# Side-chain requirements of an antibody Fv against a GNAT-family acetyltransferase

The target is an acetyltransferase (GNAT) family protein from Actinomycetes.

Target sequence: MIVNLRRAAPSDADAVTQVLLRSREESALAVVHTPVEVRRWVGEDLIPGRCTWIALVDERIVGVAAVEDDWLVQHYVVPEAQEHGVGRALLDVAKEHSAGALQIHLYQRNVRAQRFYAAAGFVVTAAGNGEANPDGEPDLVMSWRQE

Starting Fv, numbered sequentially along each chain: VH: EVQLQQSGPELVQPGASVKISCKTSGYSFTDRVIHWVKQSHGKSLEWIGGIRALFGVTSYKQSFKDKATLTVDKSSSTAYMELNSLTSEDSAVYYCATGDFHYWGQGTLVTVSA VL: DILLTQSPAILSVSPGERVSFSCRASQSVKNNIHWFQQRINGSPRLLIEYVSELASGIPSRFSGSGSGTDFTLTINSVESEDIADYYCQQRYTTPKTFGSGTKLEIK

This is the structural model for those sequences.
């Protein structure tokens, strides 16, 4: 499977929105917002207001990653493209566009994602009971630092 | 559209403290880093620090570590910067910014005078 | 801290002229240089990020180039609304730093 990576453009907004909606269990934004609200946010904020990368397989957009400062604020891959290295390819681009450190917020129930980031050199640096996030779910922060 | 609304101008005496607010509107306040920037008397911009709203994780320029305290109130989507022990050198316009500096508040003028 | 030196301090040009702003970093910042415009009484406005990537809504007459330590912002044909101060910024290392600024005046 050949994964192509590029910066997201305004014309990608519909496809990026579908990636987020189809990754609903892992996307706090998509869980608490309507599809229309997500599409508006993608077109007005995520793409123009962040360092946002997309992954393409066979010219189809299957994944998205967005970085703000040292935070990986979005990192999602559609179910059918998972476990084919797409998530790692996006993470590597995020690391390259960081200042040698990245952080990500995860739900504690998302054990698969925690294993993925641990294998990529992230460690848990904070945890919470969910009072601070819109879903009320227990959460944590995992952090990576280039050595 | 993401917007940042800052609290109004402050006229304060030396030695006092001031707390500036930055209220954000948008879908993902907890997904944001809020940066604070100082601009003295029509001069260049100086980064003070930033705060990740989710867990209140902060980063400061060393010279501001003892001057500024960054906090957030997630329930009101508001970030705060408190400046302590004010001197005339602290007189400036203070901005908040987010989205990797794509969005800026209107600025808050702080004037320190005897 | 990474020092960003902007030159010249003031550029004075006629409408329609091409103008270039220089930003030099005290050490390599790779491609992590960004450009801002600030009109009088206004907040900073992001023009270009990562050397050459135009921010949303910025006119195509703005462009950026450079690498490593030497970076340039260019306005291909200056318009009257471009009267402003221009700043470069690096976000490669903490603390984030801004350049000293270049004031653009229109004759």
């Amino acid at each position: 499977m050949i994964v192509n990576l590029r910066r997201a453009a305004p014309s990608d907004a519909d496809a990026v929105t579908q990636v987020l909606l189809r990754s609903r269990e892992e996307s706090a934004l998509a869980v608490v917002h309507t599809p229309v609200e997500v599409r508006r946010w993608v077109g007005e904020d995520l793409i123009p207001g962040r360092c946002t990368w997309i992954a393409l397989v066979d010219e189809r957009i299957v994944g998205v990653a967005a970085v703000e400062d040292d935070w990986l604020v979005q990192h999602y891959v559609v179910p059918e493209a998972q476990e084919h290295g797409v998530g790692r390819a996006l993470l590597d681009v995020a690391k390259e566009h960081s200042a040698g450190a990245l952080q990500i917020h995860l739900y504690q129930r998302n054990v698969r994602a925690q294993r993925f980031y641990a294998a990529a050199g992230f460690v848990v640096t904070a945890a919470g009971n969910g009072e601070a996030n819109p879903d009320g779910e227990p959460d944590l922060v995992m952090s990576w630092r280039q050595e | 559209e993401v917007q940042l609304q800052q609290s109004g101008p402050e006229l304060v005496q030396p030695g006092a403290s001031v707390k500036i607010s930055c209220k954000t509107s948008g879908y993902s306040f907890t997904d944001r880093v809020i940066h604070w920037v100082k601009q003295s008397h029509g001069k260049s911009l100086e980064w003070i620090g930033g705060i990740r709203a989710l867990f209140g994780v902060t980063s400061y320029k060393q010279s501001f570590k003892d001057k500024a305290t960054l906090t957030v109130d997630k329930s009101s989507s508001t970030a705060y910067m408190e400046l302590n022990s004010l001197t005339s050198e602290d007189s400036a316009v203070y901005y908040c910014a987010t989205g990797d500096f794509h969005y800026w508040g209107q600025g808050t003028l702080v004037t320190v005078s005897a | 801290d990474i020092l960003l030196t902007q030159s010249p301090a003031i550029l004075s040009v006629s409408p329609g002229e091409r103008v270039s702003f220089s930003c030099r970093a005290s050490q390599s910042v790779k491609n992590n240089i960004h450009w801002f415009q600030q009109r009088i009484n206004g907040s900073p406005r992001l023009l270009i990020e990562y050397v050459s990537e135009l921010a949303s809504g910025i006119p195509s007459r703005f462009s950026g180039s450079g690498s490593g330590t030497d970076f340039t912002l260019t306005i291909n044909s200056v318009e009257s609304e471009d009267i402003a101060d221009y700043y470069c910024q690096q976000r490669y290392t903490t603390p984030k730093t801004f350049g000293s600024g270049t004031k653009l005046e229109i004759k």

Every structure and binding effect described here is a computational prediction, not a measurement.

## The heavy-chain loops around target Glu68 and Trp71

The first trial mutates heavy-chain arginine 32 to serine, in CDR-H1, and the variant is predicted to bind more weakly than the starting design, which serves as the baseline. Arg32 forms salt bridges with target Asp45 and Glu68, although it also lies near the like charge of target Arg50. Serine has neither the reach nor the charge to replace those bridges, and the variant cannot be placed reliably on the target. The two attractions probably outweigh the nearby repulsion.

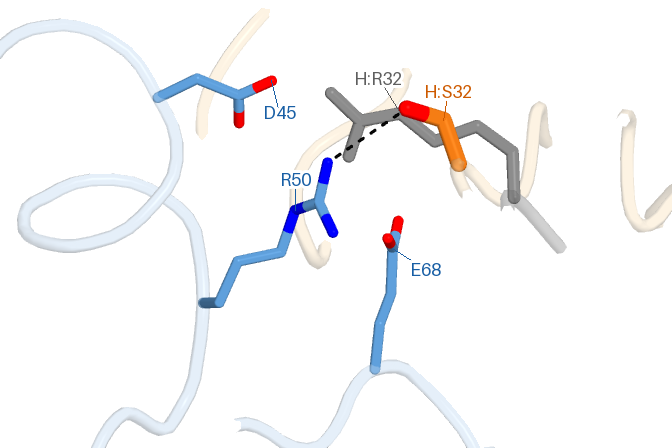
Heavy-chain arginine 32 to serine beside target Asp45, Arg50 and Glu68, with the old side chain in gray, the new one in orange and target residues in blue. Only one of the repeated predictions is pictured each time, with dashes for its possible hydrogen bonds; the discussion ignores those that don't recur across predictions.

Mutating heavy-chain glycine 99 to histidine, in CDR-H3, is disfavored by the calculation. Gly99 makes a backbone hydrogen bond to target Glu68, so the loop itself lies close to the target here. The histidine variant has no dependable binding geometry. A ring may be hard to accommodate at such close range, or the loop may rely on the conformational freedom of glycine.

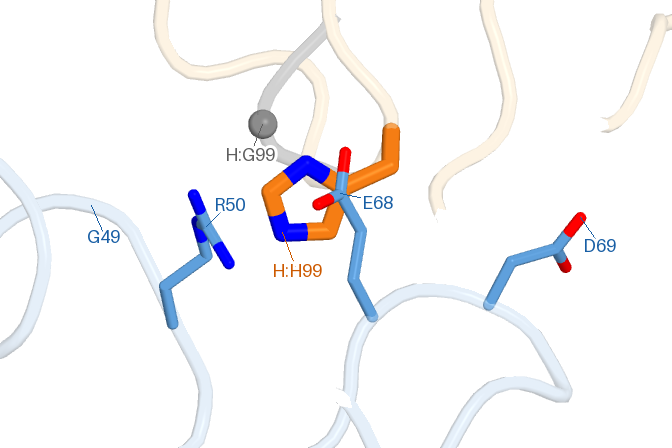
Heavy-chain glycine 99 to histidine, overlaid on the baseline pose, with target Gly49, Arg50, Glu68 and Asp69.

The third trial changes the adjacent heavy-chain aspartate 100 to lysine and is predicted to be very harmful. Asp100 rests against target Glu68, despite their shared negative charge, and hydrogen-bonds to the backbone of target Asp69. Charge alone would recommend lysine, yet the modelled complex becomes uncertain. One interpretation is that the backbone hydrogen bond, which a short carboxylate can accept and a lysine side chain cannot, matters more than the repulsion.

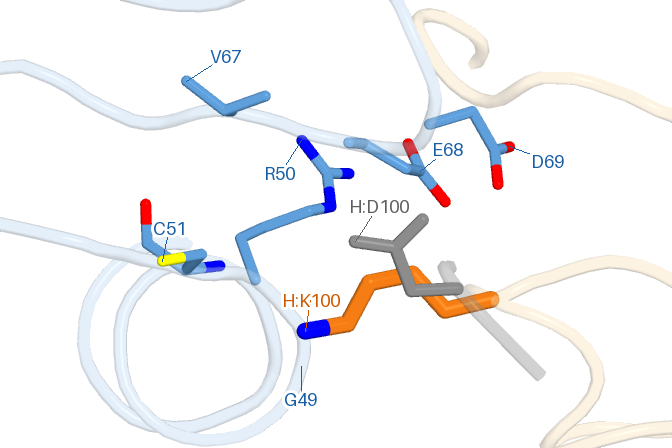
Heavy-chain aspartate 100 to lysine, with target residues including Val67, Glu68 and Asp69.

In CDR-H1, the mutation of heavy-chain arginine 32 to glutamate gives a design predicted to bind more weakly. It puts a negative charge where arginine pairs with target Asp45 and Glu68, and no trustworthy arrangement emerges. Together with the serine result, this suggests that the two acids set the preference at this position, whatever attraction target Arg50 might offer a glutamate.

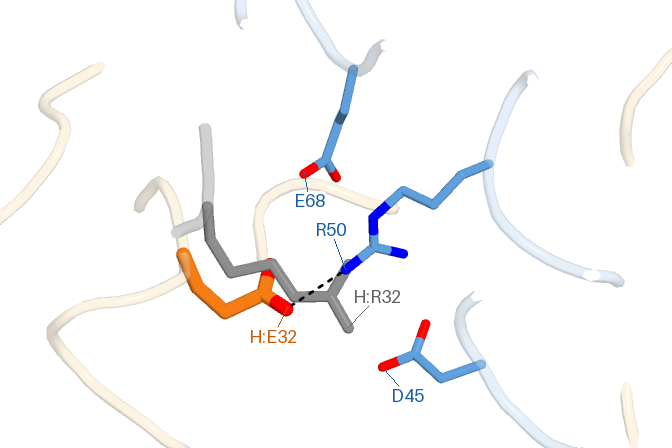
Heavy-chain arginine 32 to glutamate, with target Asp45, Arg50 and Glu68.

The fifth trial, heavy-chain arginine 52 to serine in CDR-H2, is disfavored. Arg52 lies against target Trp71, a contact suited to its long aliphatic stem and flat guanidinium group. The placement of the serine variant is too uncertain to interpret, but so small a side chain would presumably leave much of the indole uncovered.

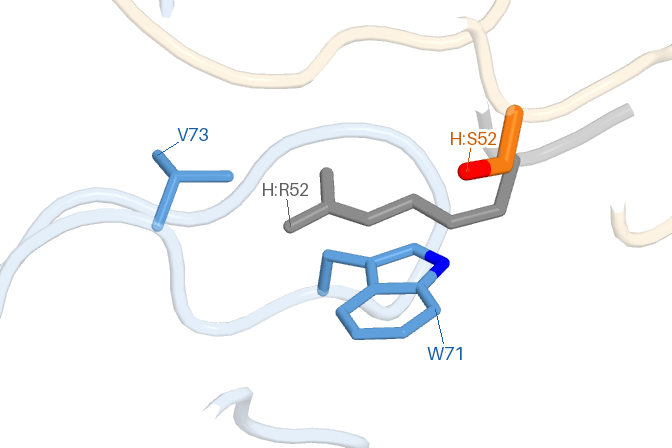
Heavy-chain arginine 52 to serine, with target Trp71 and Val73.

Changing heavy-chain glycine 99 to lysine is predicted to be harmless, though without benefit, and the baseline stays as it is. In place of the backbone hydrogen bond to target Glu68, Lys99 makes contact with target Gly49, and the Fv shifts. Heavy-chain Asp31 gains hydrogen bonds to target Arg50 and Gln74, and heavy-chain Arg52 reaches target Val73. Meanwhile, heavy-chain Leu54 leaves target His105, and heavy-chain Phe55 leaves target Asp139 and Val141. The side chain seems to be accommodated through a rearrangement whose gains and losses roughly cancel.

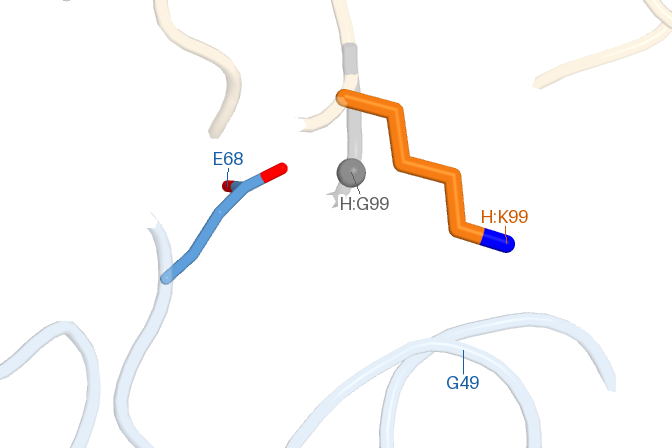
Heavy-chain glycine 99 to lysine, with target Gly49 and Glu68.

The seventh trial mutates heavy-chain glycine 99 to methionine, and the Fv is predicted to bind much more weakly. No well-defined complex shows what becomes of the hydrogen bond to target Glu68. Methionine resembles lysine in size and flexibility, so bulk alone does not explain the difference between them. It may simply fail to support a compensating arrangement.

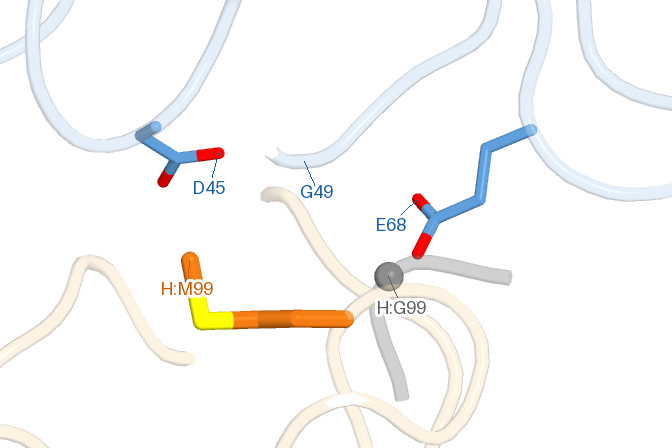
Heavy-chain glycine 99 to methionine, with target Asp45, Gly49 and Glu68.

Mutating heavy-chain arginine 52 to phenylalanine is strongly favored by the calculation, and this variant becomes the baseline. Phe52 keeps the same partner as arginine, target Trp71, while heavy-chain Tyr27 gains a contact with target Arg40. The benefit probably lies in the quality of the packing: a rigid, nonpolar ring can cover an indole without the cost of partly burying a charge or ordering a long, flexible side chain.

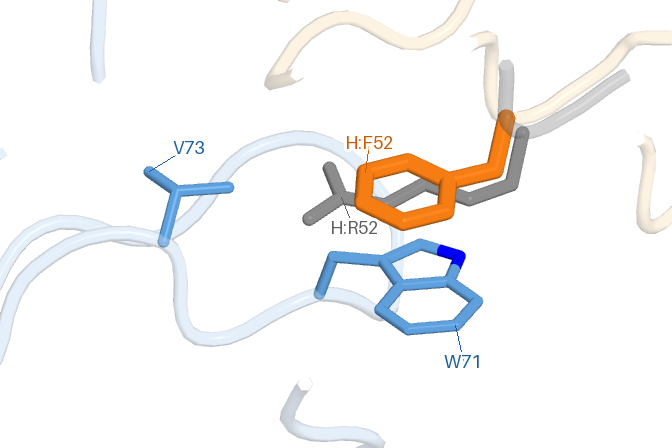
Heavy-chain arginine 52 to phenylalanine, with target Trp71 and Val73.

With heavy-chain Phe52 in place, the ninth trial changes heavy-chain glycine 99 to arginine, which is predicted to be very harmful. Where glycine allows a backbone hydrogen bond to target Glu68, arginine leaves the binding mode unresolved. Positive charge is therefore not enough to make a side chain acceptable here, although lysine and arginine are tested on different baselines.

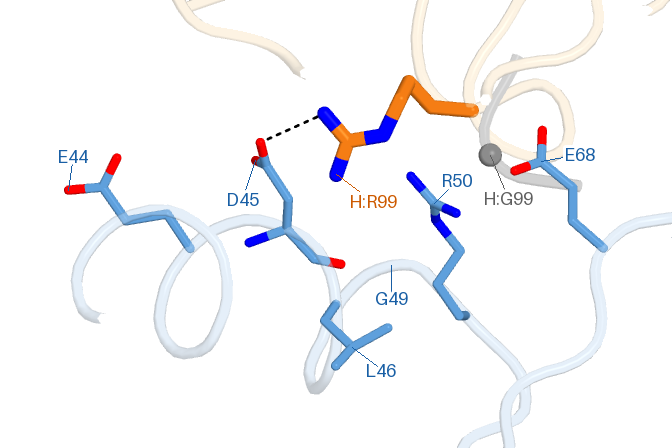
Heavy-chain glycine 99 to arginine, with target residues including Asp45, Gly49, Arg50 and Glu68.

## The surface near target His97, Ala99 and Val141

The tenth trial mutates light-chain asparagine 32 to histidine, in CDR-L1, and the design is predicted to bind more tightly. Asn32 only grazes target His97, whereas the new histidine hydrogen-bonds to that residue's backbone and lies against target Ser98 and Ala99. The imidazole appears to close a gap, retaining the ability to hydrogen-bond while adding reach and a flat packing surface. Light-chain His32 joins the baseline.

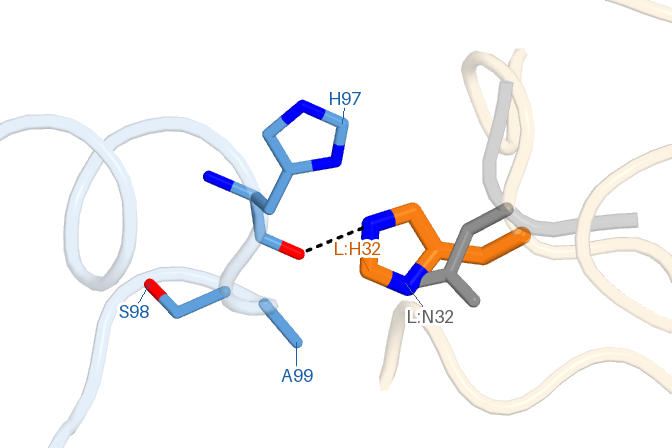
Light-chain asparagine 32 to histidine, with target His97, Ser98 and Ala99.

In CDR-H2, changing heavy-chain valine 57 to methionine leaves predicted binding about the same, and valine is retained. Both residues touch target Trp71, and methionine also extends to target Val141. The added nonpolar contact may be offset by the cost of restraining a more flexible side chain.

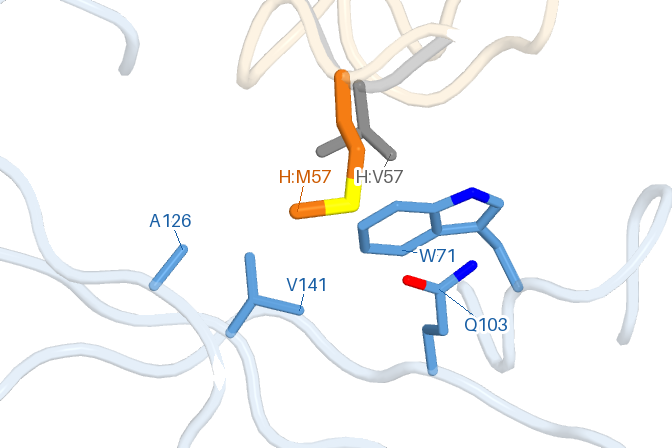
Heavy-chain valine 57 to methionine, with target Trp71, Gln103, Ala126 and Val141.

The twelfth trial, light-chain tyrosine 92 to asparagine in CDR-L3, is neither favored nor disfavored, so the baseline is unchanged. The tyrosine sits against target Ala99, which asparagine scarcely reaches. That most of this contact can be removed with little effect suggests that it contributes little.

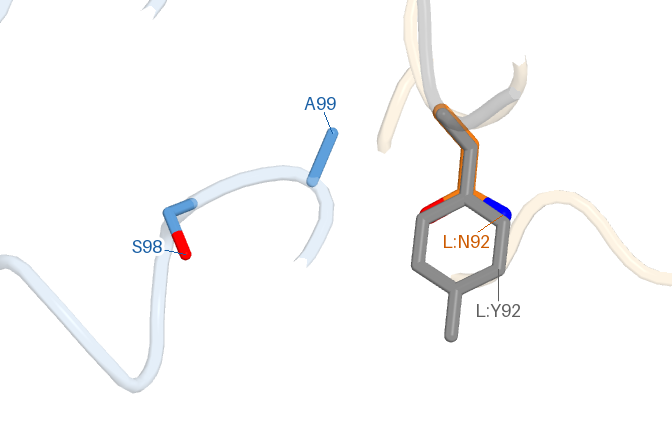
Light-chain tyrosine 92 to asparagine, with target Ser98 and Ala99.

## Packing around target Pro134, Trp71 and Pro48

Mutating heavy-chain threonine 30 to leucine, in CDR-H1, is predicted to be helpful and is carried into the baseline. Thr30 has no consistent partner, while Leu30 meets target Pro134, whose nonpolar ring suits an aliphatic side chain. Heavy-chain Asp31, Val33 and Leu54 also gain contacts with target Leu29, Glu68 and Ala28, respectively, although heavy-chain Lys74 loses its packing against target Ala132. The improvement may reflect both the new hydrophobic contact and a closer seating of CDR-H1 and CDR-H2.

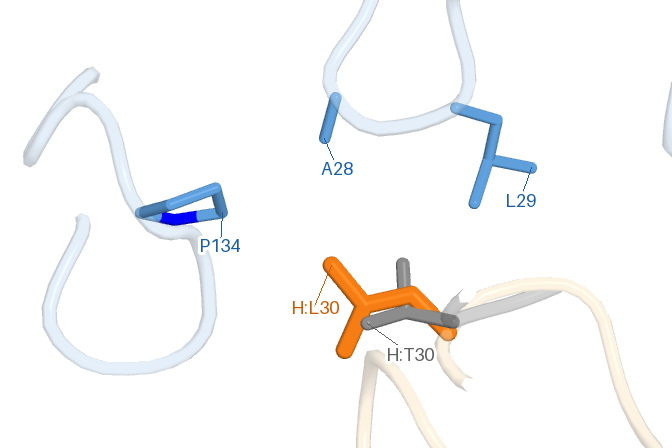
Heavy-chain threonine 30 to leucine, with target Ala28, Leu29 and Pro134.

The fourteenth trial changes heavy-chain phenylalanine 52 to tryptophan, and the calculation strongly disfavors it. Locally, the larger ring keeps the contact with target Trp71 and adds target Val73 and His105. Elsewhere, however, heavy-chain Glu1 and Tyr27 lose their hydrogen bonds to target Glu44, and heavy-chain Val2 separates from target Asp45. The extra bulk plausibly disturbs the fit against the helix bearing those acids, so that broader local packing comes at the expense of the wider interface. Phe52 is retained.

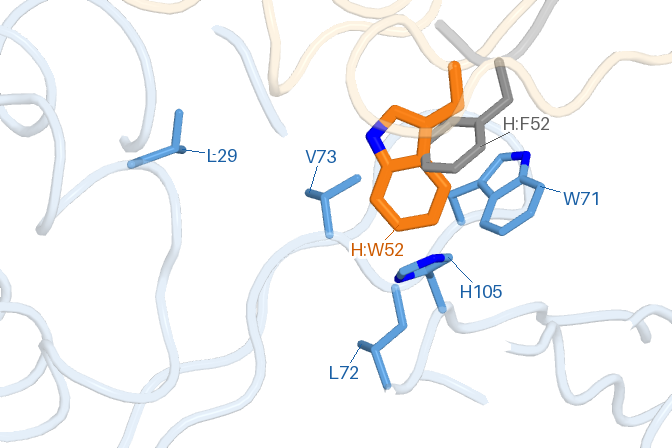
Heavy-chain phenylalanine 52 to tryptophan, with target Leu29, Trp71, Leu72, Val73 and His105.

In CDR-L2, the mutation of light-chain serine 56 to tryptophan is predicted to be essentially neutral and is not adopted. Serine already contacts target Pro48, and tryptophan spans both Pro48 and Pro10 of the target. Aromatic rings often pair well with proline, so the contacts do not explain the absence of a gain.

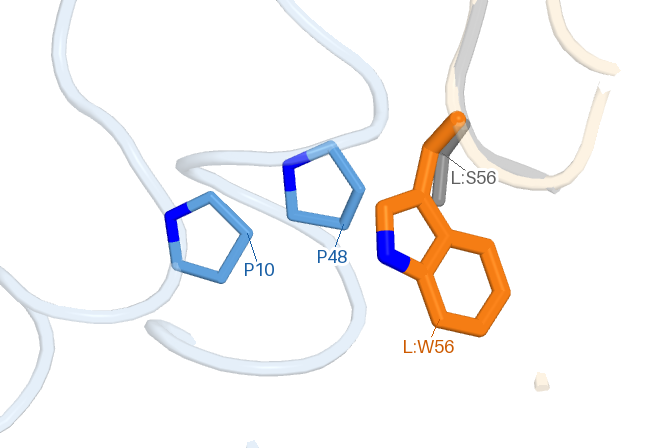
Light-chain serine 56 to tryptophan, with target Pro10 and Pro48.

## CDR-H1 against the target segment from Glu68 to Trp71

The sixteenth trial mutates heavy-chain valine 33 to lysine, giving a variant predicted to bind more weakly. In the baseline, Val33 makes a backbone hydrogen bond to target Glu68 and nestles against target Glu68, Asp69 and Trp71. Lysine stays against target Asp69 and forms salt bridges with it and Asp70, but gives up the other contacts. Heavy-chain Asp31 and Arg32 gain interactions with target Arg50, while heavy-chain Tyr27, Leu54 and Phe55 lose packing against target Asp45, Ala28 and Ala126, respectively. The new charge pairs apparently do not repay the loss of a compact fit.

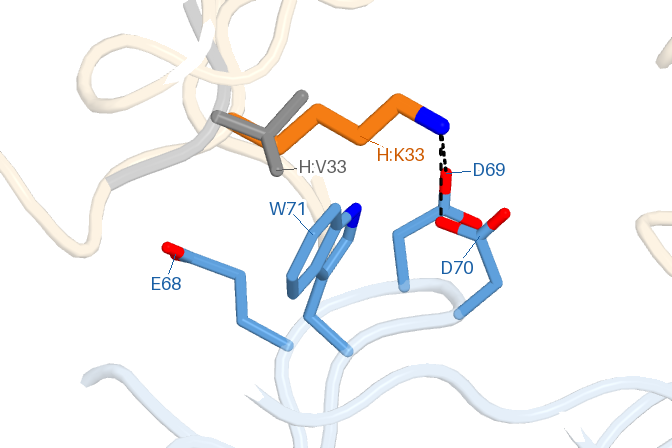
Heavy-chain valine 33 to lysine, with target Glu68, Asp69, Asp70 and Trp71.

Changing heavy-chain valine 33 to histidine is predicted to be harmful, and valine stays. Histidine preserves the backbone hydrogen bond to target Glu68 and the contacts with target Asp69 and Trp71, but no longer packs against Glu68. Heavy-chain His35 and Asp100 gain hydrogen bonds to target Asp69, and heavy-chain Phe55 meets target Trp71. In exchange, heavy-chain Asp31 parts from target Leu29, and heavy-chain Leu54 from target Ala28 and Leu29. Both replacements for valine thus disrupt neighboring packing, which suggests that the position suits a small residue.

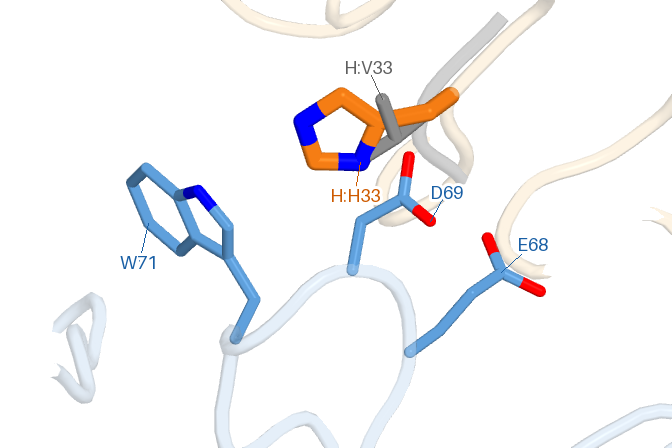
Heavy-chain valine 33 to histidine, with target Glu68, Asp69 and Trp71.

## The interface as a whole

The best design combines three mutations: heavy-chain arginine 52 to phenylalanine, light-chain asparagine 32 to histidine and heavy-chain threonine 30 to leucine. It is predicted to bind much more tightly than the starting Fv, and its interface is modelled with confidence.

Final Fv: VH: EVQLQQSGPELVQPGASVKISCKTSGYSFLDRVIHWVKQSHGKSLEWIGGIFALFGVTSYKQSFKDKATLTVDKSSSTAYMELNSLTSEDSAVYYCATGDFHYWGQGTLVTVSA VL: DILLTQSPAILSVSPGERVSFSCRASQSVKNHIHWFQQRINGSPRLLIEYVSELASGIPSRFSGSGSGTDFTLTINSVESEDIADYYCQQRYTTPKTFGSGTKLEIK

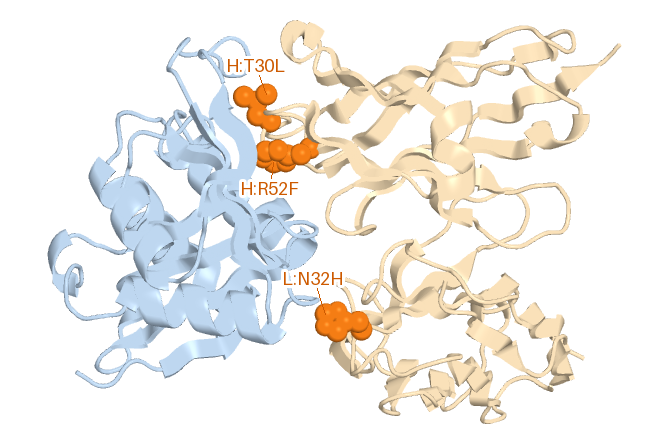
The final complex, with the target in pale blue, the Fv in pale orange and the side chains that differ from the start as orange spheres.

The predictions favor a binder that preserves the polar network around target Asp45, Glu68 and Asp69. On the heavy chain, this means arginine at position 32 for its salt bridges, a compact valine at 33, glycine at 99 for a close backbone approach, and aspartate at 100 for its hydrogen bond to the target backbone. Salt bridges from light-chain Glu49 and Glu53 to target Arg7, and from light-chain Lys96 to target Asp69, appear in both the starting and final models, but no trial tests their importance.

Around that network, the calculation favors moderately sized side chains matched to their partners. The largest gain comes from phenylalanine at heavy-chain position 52, against target Trp71. Further gains come from an aliphatic leucine at heavy-chain position 30, against target Pro134, and a hydrogen-bonding histidine at light-chain position 32, along target His97 to Ala99. Heavy-chain position 57 and light-chain positions 56 and 92 tolerate the one replacement tried at each, without benefit.

The predictions argue against adding positive charge merely because the target surface is acidic, since lysine brings no gain at heavy-chain position 33, 99 or 100. They also disfavor a residue as small as serine or as large as tryptophan at heavy-chain position 52, and more generally any added local contact that costs the fit of the surrounding loops.